# Nanobody design against a bacterial GIY-YIG domain protein

The target was a bacterial protein containing a GIY-YIG domain, a fold found in many nucleases.

Target sequence: MASLKDIDNLVLRFSLEYRRAELPPIRRSEIYSLFSDKSIVPNAKLYWPETWPNSGERGVYAIFSRGKVLYIGKASLQDLGYRVGSYFMYSPDRKSAIPKSGHTWSQQPTSIVTWAVPKELFFEASALEEFLIFNLNSQLPDNTVGKAT

The site combined a helical stretch from K5 to E17, a loop from R19 to P25, the strand I26 to R28 and the residues just beyond it, and W115 on another strand. The binder was a nanobody of 124 residues, numbered here sequentially along the chain rather than by an antibody scheme.

Starting nanobody sequence: QVQLQESGGGLVQAGGSLRLSCTVSGRTPSVYMMGWFRQAAGKGREFVAAMLWNGGYAYHTDSVKGRFTISKDSAKNTMYLQMNSLKPEDTAVYYCAHQGRLPYSRSAKYFDNWGQGTQVTVSS

All structures and outcomes described here were computed, and none was measured in an experiment.

In the starting model, the nanobody's CDR2 lay along the target helix, with M33 of CDR1 also meeting target L12, while CDR3 reached the loop and strand. Each design was built from the current lead, initially this starting sequence, and compared with it.

## 1. Y57→F

Incorporating Y57→F in CDR2 was predicted to reduce affinity. The tyrosine had rested against target N9, L12 and R13, with a hydrogen bond to E17 and a backbone hydrogen bond to N9. Phenylalanine lay against target L12, R13, L16 and E17 but made neither bond. Because the two side chains differ only by a hydroxyl, that group probably helped to anchor the ring on the helix. The starting design remained the current lead.

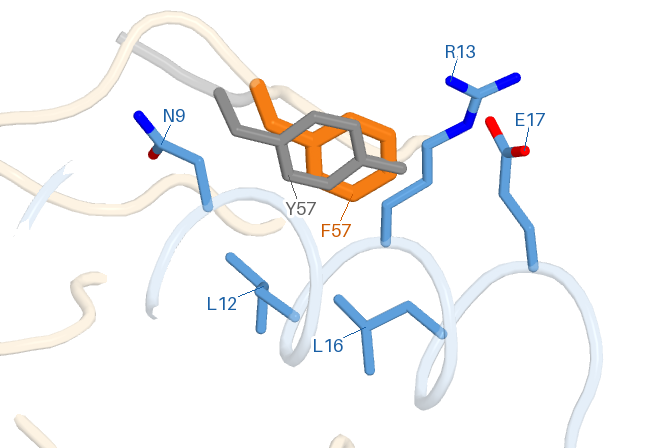
Y57→F beside target N9, L12, R13, L16 and E17, with the old side chain in gray, the new one in orange and target residues in blue. These views use one predicted model apiece and draw its polar contacts as dashes; the description keeps to bonds found in a majority of the models.

## 2. Y57→R/L102→Y/Y104→Q

The predicted outcome of Y57→R/L102→Y/Y104→Q for engagement of the target was a large loss. No reliable pose emerged. In CDR3, Y104 had nestled among target V11, L12, I26, R28 and W115, hydrogen bonding to D8 and W115. The backbones of binder L102 and Y104 had also paired with those of target R28 and I26, respectively. Glutamine plausibly could not fill the space of the ring, but Y57 and L102 changed too, so the cause was not isolated. All three replacements were discarded.

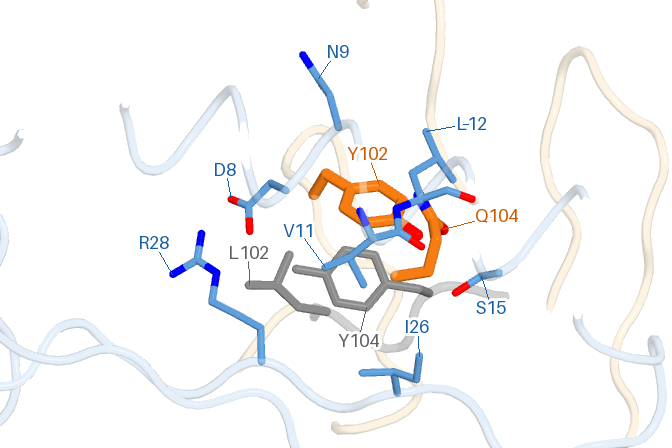
Y104→Q and L102→Y near target D8, V11, L12, I26 and R28.

## 3. L52→F/N54→D/Y110→S

The L52→F/N54→D/Y110→S substitutions sharply reduced predicted affinity, and the complex could not be modelled with confidence. In CDR2, L52 had sat against target D8 and L12, and N54 had only grazed K5. In CDR3, Y110 had leaned on target P25. A bulkier ring at 52 may have crowded the helix, and serine at 110 may have left the proline uncovered. The current lead was unchanged.

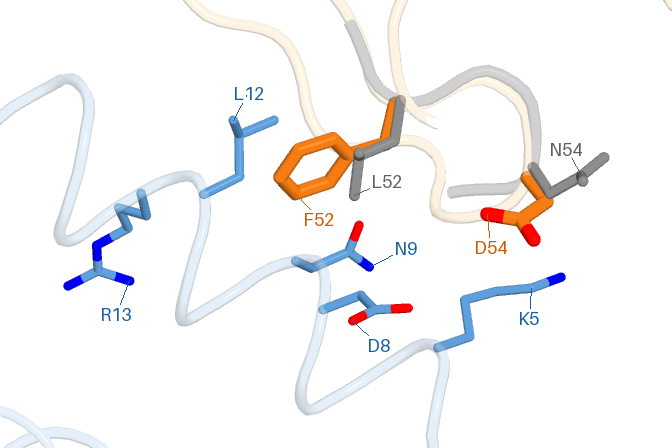
L52→F and N54→D, overlaid on the earlier design's pose, near target K5, D8, N9 and L12.

## 4. Y59→R/S107→T/Y110→L

Incorporating Y59→R/S107→T/Y110→L was expected to weaken binding greatly, leaving the nanobody's placement uncertain. Y59 of CDR2 had covered target L16 and E17, while S107 of CDR3 had brushed A21. Together with the removal of Y110 from target P25, the design gave up aromatic surface on both the helix and the loop, a possible reason for the result. It was set aside.

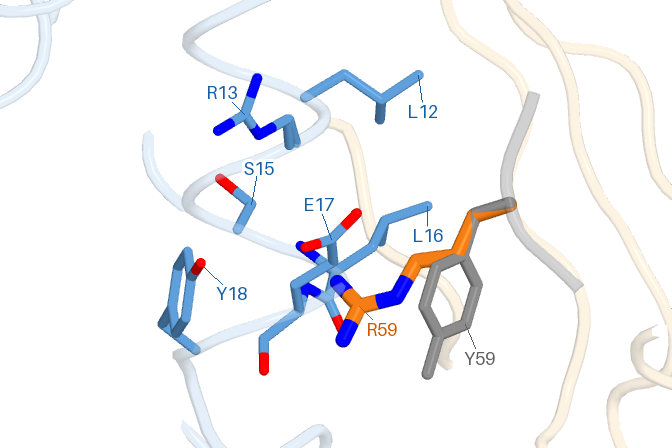
Y59→R, overlaid on the earlier design's pose, near target L12, R13, L16 and E17.

## 5. N54→D/Q99→I/R101→E

The modelled outcome of N54→D/Q99→I/R101→E was an improvement in engagement. Where N54 had scarcely reached target K5, D54 formed a backbone hydrogen bond with it. In CDR3, position 99 made no lasting target contact before or after, and E101 came into light contact with target R27, whereas R101 had held no stable contact.

Both new acidic residues lay near basic target residues, so better charge complementarity was a reasonable inference, although no salt bridge appeared and no single replacement could be credited. N54→D had also been part of design 3, a reminder that a group's outcome need not describe each member. This design became the current lead.

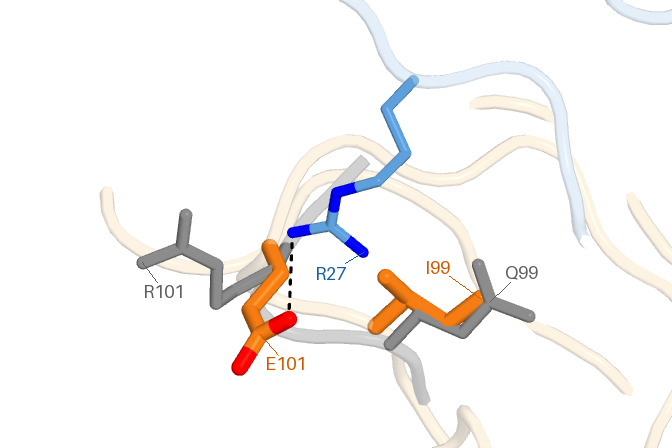
R101→E and Q99→I, shown with target R27.

## 6. L102→T/S105→F/S107→T

The L102→T/S105→F/S107→T substitutions, all in CDR3, lowered predicted affinity greatly and gave no dependable pose. L102 had lain against target R28, while S105 had only skimmed L16 and P25, and S107 had skimmed A21. Threonine offers less nonpolar surface than leucine, and phenylalanine may have been too large for the space at 105. Design 5 remained the current lead.

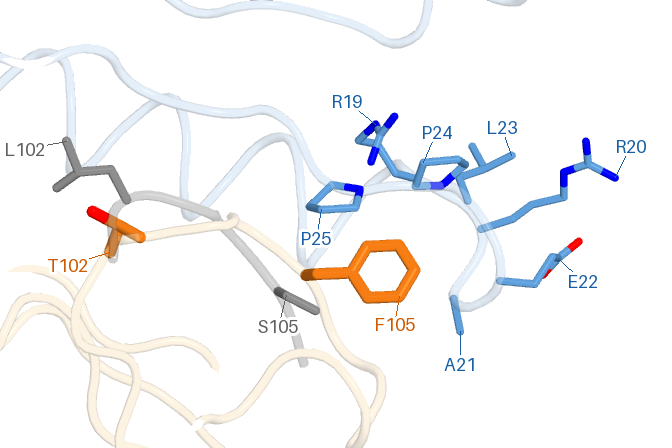
S105→F and L102→T beside the target loop from R19 to P25.

## 7. Y32→F/Y57→L/S105→M

Incorporating Y32→F/Y57→L/S105→M was predicted to cut affinity severely, and the nanobody could not be placed reliably. Y32 of CDR1 had made no persistent target contact. Leucine at 57 lacked the ring and hydroxyl that had served on the target helix, and methionine again put a larger residue at 105. Either change could have contributed. None of the three was kept.

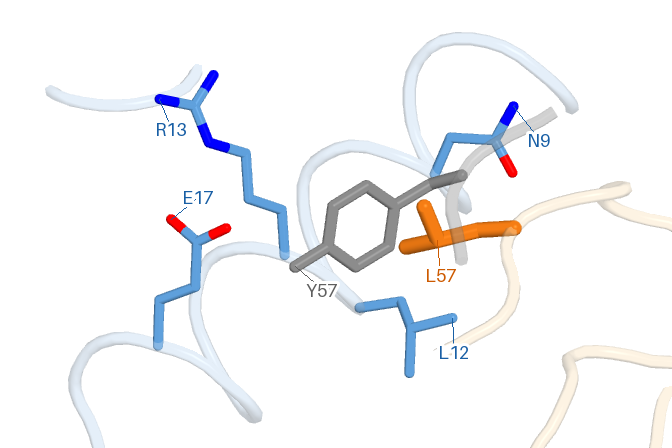
Y57→L near target N9, L12, R13 and E17.

## 8. Y32→H/P103→Q/R106→L

For Y32→H/P103→Q/R106→L, the computed outcome was better engagement of the target. H32, like the tyrosine, had no stable target contact. In CDR3, Q103 met target P25 and R27 as proline had. L106 stayed against target L16 and A21 but lacked the arginine's hydrogen bonds to the backbone of L16 and R19. Binder Y57 also lost its close packing with target E17. These contacts did not explain the gain. All three replacements passed into the new current lead.

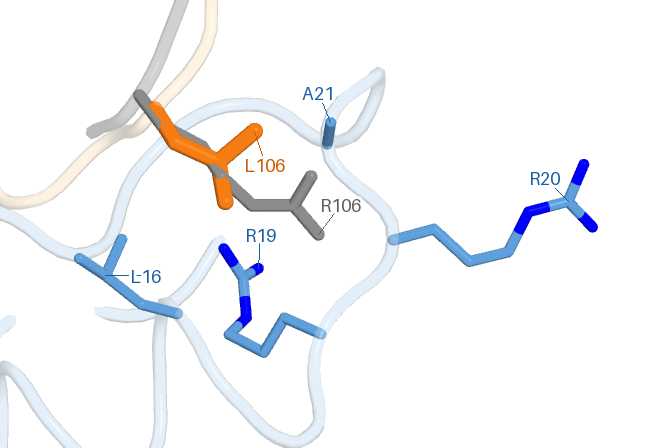
R106→L beside target L16, R19, R20 and A21.

## 9. Q103→Y

The Q103→Y substitution reduced predicted affinity for the target. Tyrosine touched target P25 and R27, just as glutamine had, and neighboring binder L102 gained contact with target S29. The contacts therefore offered no clear reason for the decline, though a ring at 103 evidently brought no advantage. Q103 was retained.

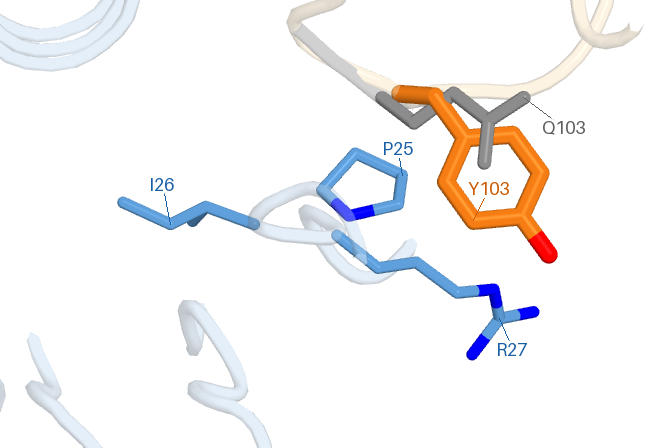
Q103→Y beside target P25, I26 and R27.

## 10. D54→E/G55→Y/Y104→R

Incorporating D54→E/G55→Y/Y104→R was expected to reduce affinity drastically, and no trustworthy pose was obtained. D54 had supplied the backbone hydrogen bond to target K5, and G55 of CDR2 had lain just within reach of K5 and N9. Tyrosine at 55 may have restricted that loop, while arginine at 104 would have brought a charge among target V11, L12 and I26. As in design 2, the loss of Y104 was suggestive but not isolated. Design 8 stayed the current lead.

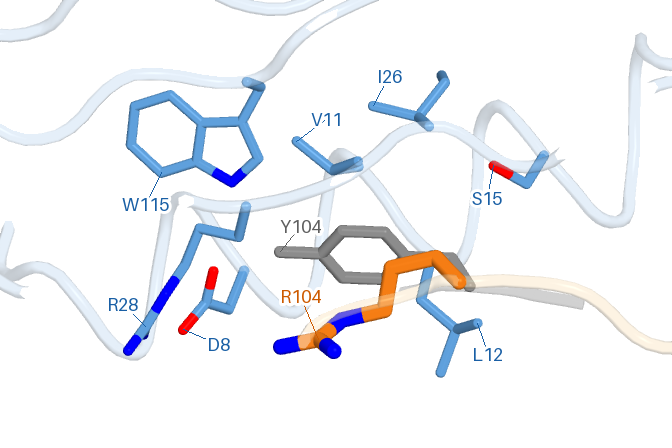
Y104→R among target D8, V11, L12, I26, R28 and W115.

## 11. M51→F/Y59→K/S107→T

The predicted outcome of M51→F/Y59→K/S107→T was a loss of engagement. Position 51 in CDR2 only grazed target L12 with either side chain. K59 kept contact with target L16 and E17 and formed a salt bridge with E17, but lacked the hydrogen bond to the L16 backbone that Y59 made in the current lead. T107 gained a hydrogen bond to the backbone of target A21, while binder L106 lost contact with that residue. The new polar interactions apparently did not repay what was given up, and the design was dropped.

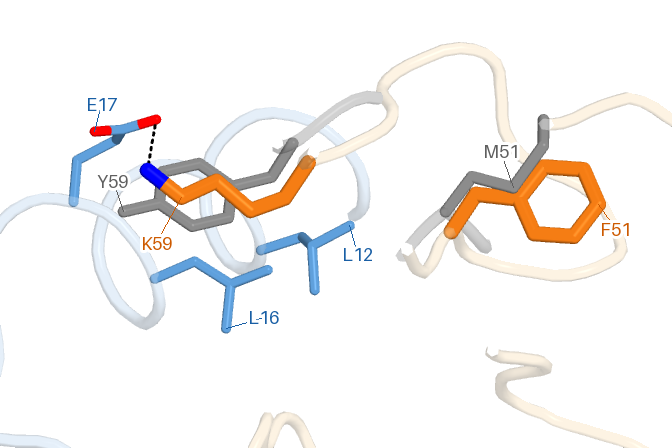
Y59→K and M51→F near target L12, L16 and E17.

## 12. L106→R

The L106→R substitution enhanced predicted affinity. The restored arginine lay against target L16 and A21, as leucine had, and recovered the hydrogen bonds to the backbone of L16 and R19. Arginine combines a long aliphatic stem with a tip that can donate to backbone carbonyls, which plausibly suited the end of the target helix.

This reversal also suggested that design 8 had improved through Y32→H, P103→Q or both, despite losing the arginine. Design 12 became the current lead.

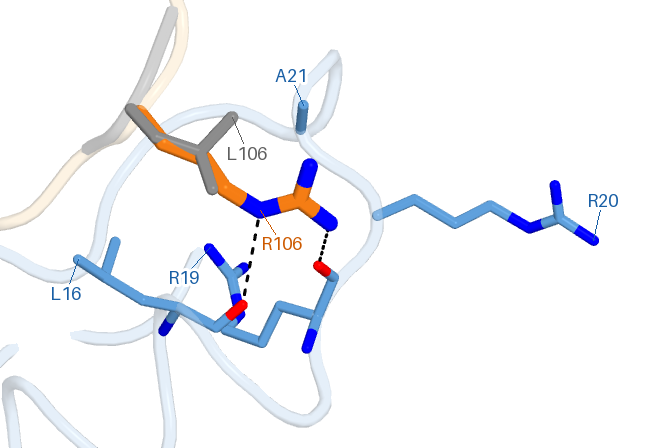
L106→R beside target L16, R19, R20 and A21.

## 13. Y57→T/S107→L/Y110→M

Incorporating Y57→T/S107→L/Y110→M was predicted to weaken binding greatly, leaving no credible pose. The design removed the tyrosines lying on the target helix and on P25, and enlarged the residue beside target A21. Poorer results had accompanied earlier replacements of both tyrosines, although only position 57 had been tested alone. The current lead was kept.

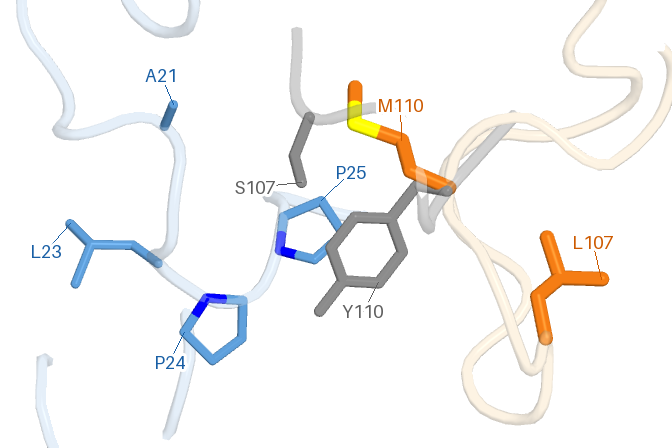
Y110→M and S107→L, overlaid on the earlier design's pose, near target A21, L23, P24 and P25.

## 14. L52→R

The modelled outcome of L52→R was poorer engagement. Arginine preserved the leucine's contacts with target D8, N9 and L12, adding a salt bridge to D8 and a hydrogen bond to N9. However, binder G56 and Y57 both lost their backbone hydrogen bonds to target N9. The longer side chain seemed to have disturbed the fit of CDR2, costing more than it added. L52 was retained.

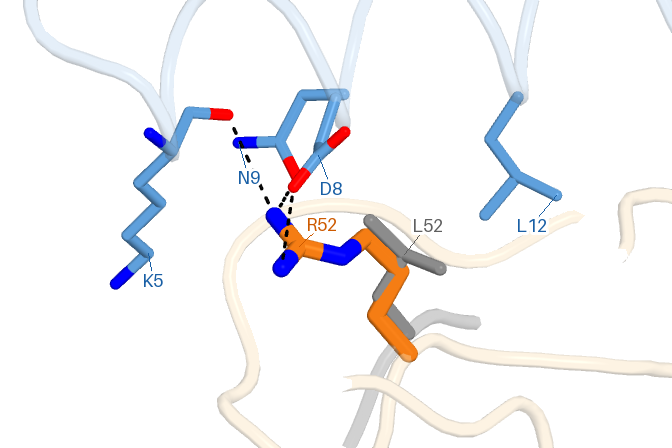
L52→R beside target K5, D8, N9 and L12.

## 15. S107→M

The S107→M substitution was roughly neutral with respect to predicted affinity. Methionine settled against target A21, which serine had only brushed, but binder R106 lost its hydrogen bonds to the backbone of target L16 and R19. The gain and loss may have cancelled, and the replacement was not adopted.

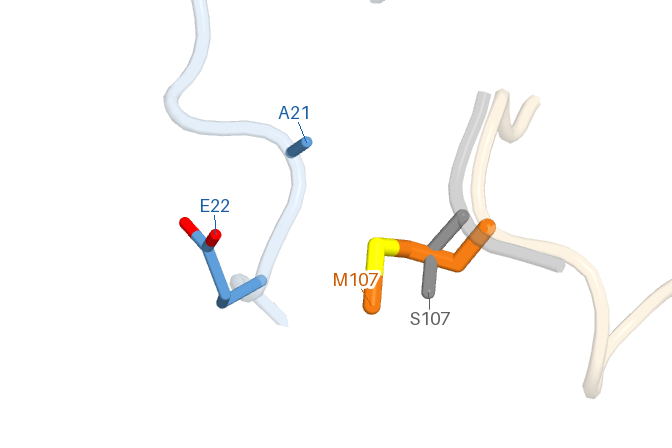
S107→M beside target A21 and E22.

## The resulting design

Design 12 was the best overall. It carried Y32→H/N54→D/Q99→I/R101→E/P103→Q, had a confidently modelled interface, and was predicted to bind far better than the starting nanobody.

Final nanobody sequence: QVQLQESGGGLVQAGGSLRLSCTVSGRTPSVHMMGWFRQAAGKGREFVAAMLWDGGYAYHTDSVKGRFTISKDSAKNTMYLQMNSLKPEDTAVYYCAHIGELQYSRSAKYFDNWGQGTQVTVSS

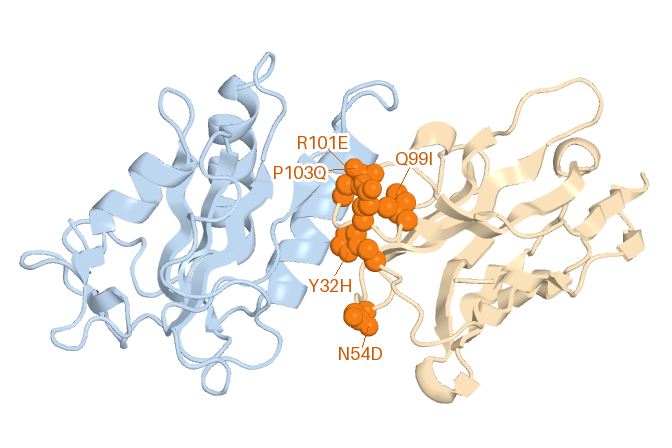
The final complex, with the target in pale blue, the nanobody in pale orange and side chains that differ from the start as orange spheres.

## What the predictions favored at this site

Along the target helix, the predictions favored binder Y57, with its ring on L12 and R13 and its hydroxyl available to E17. They also favored a compact nonpolar L52, which, like M33, met target L12 and left the backbone bonds from G56 and Y57 to target N9 intact. Along the target strand, binder L102 and Y104 supplied backbone pairing, and the Y104 ring occupied a largely hydrophobic patch while bonding to target D8 and W115. Binder Y59 covered target L16 and E17, and Y110 covered P25. Support for these last four binder residues came from their contacts and from grouped replacements only.

At the periphery, the models preferred arginine to leucine at binder position 106 and glutamine to tyrosine at 103. Acidic residues near target K5 and R27 were favored as part of a group. The predictions argued against removing the interface tyrosines, less certainly against enlarging binder G55 or S105, and against gaining a salt bridge at the expense of existing hydrogen bonds.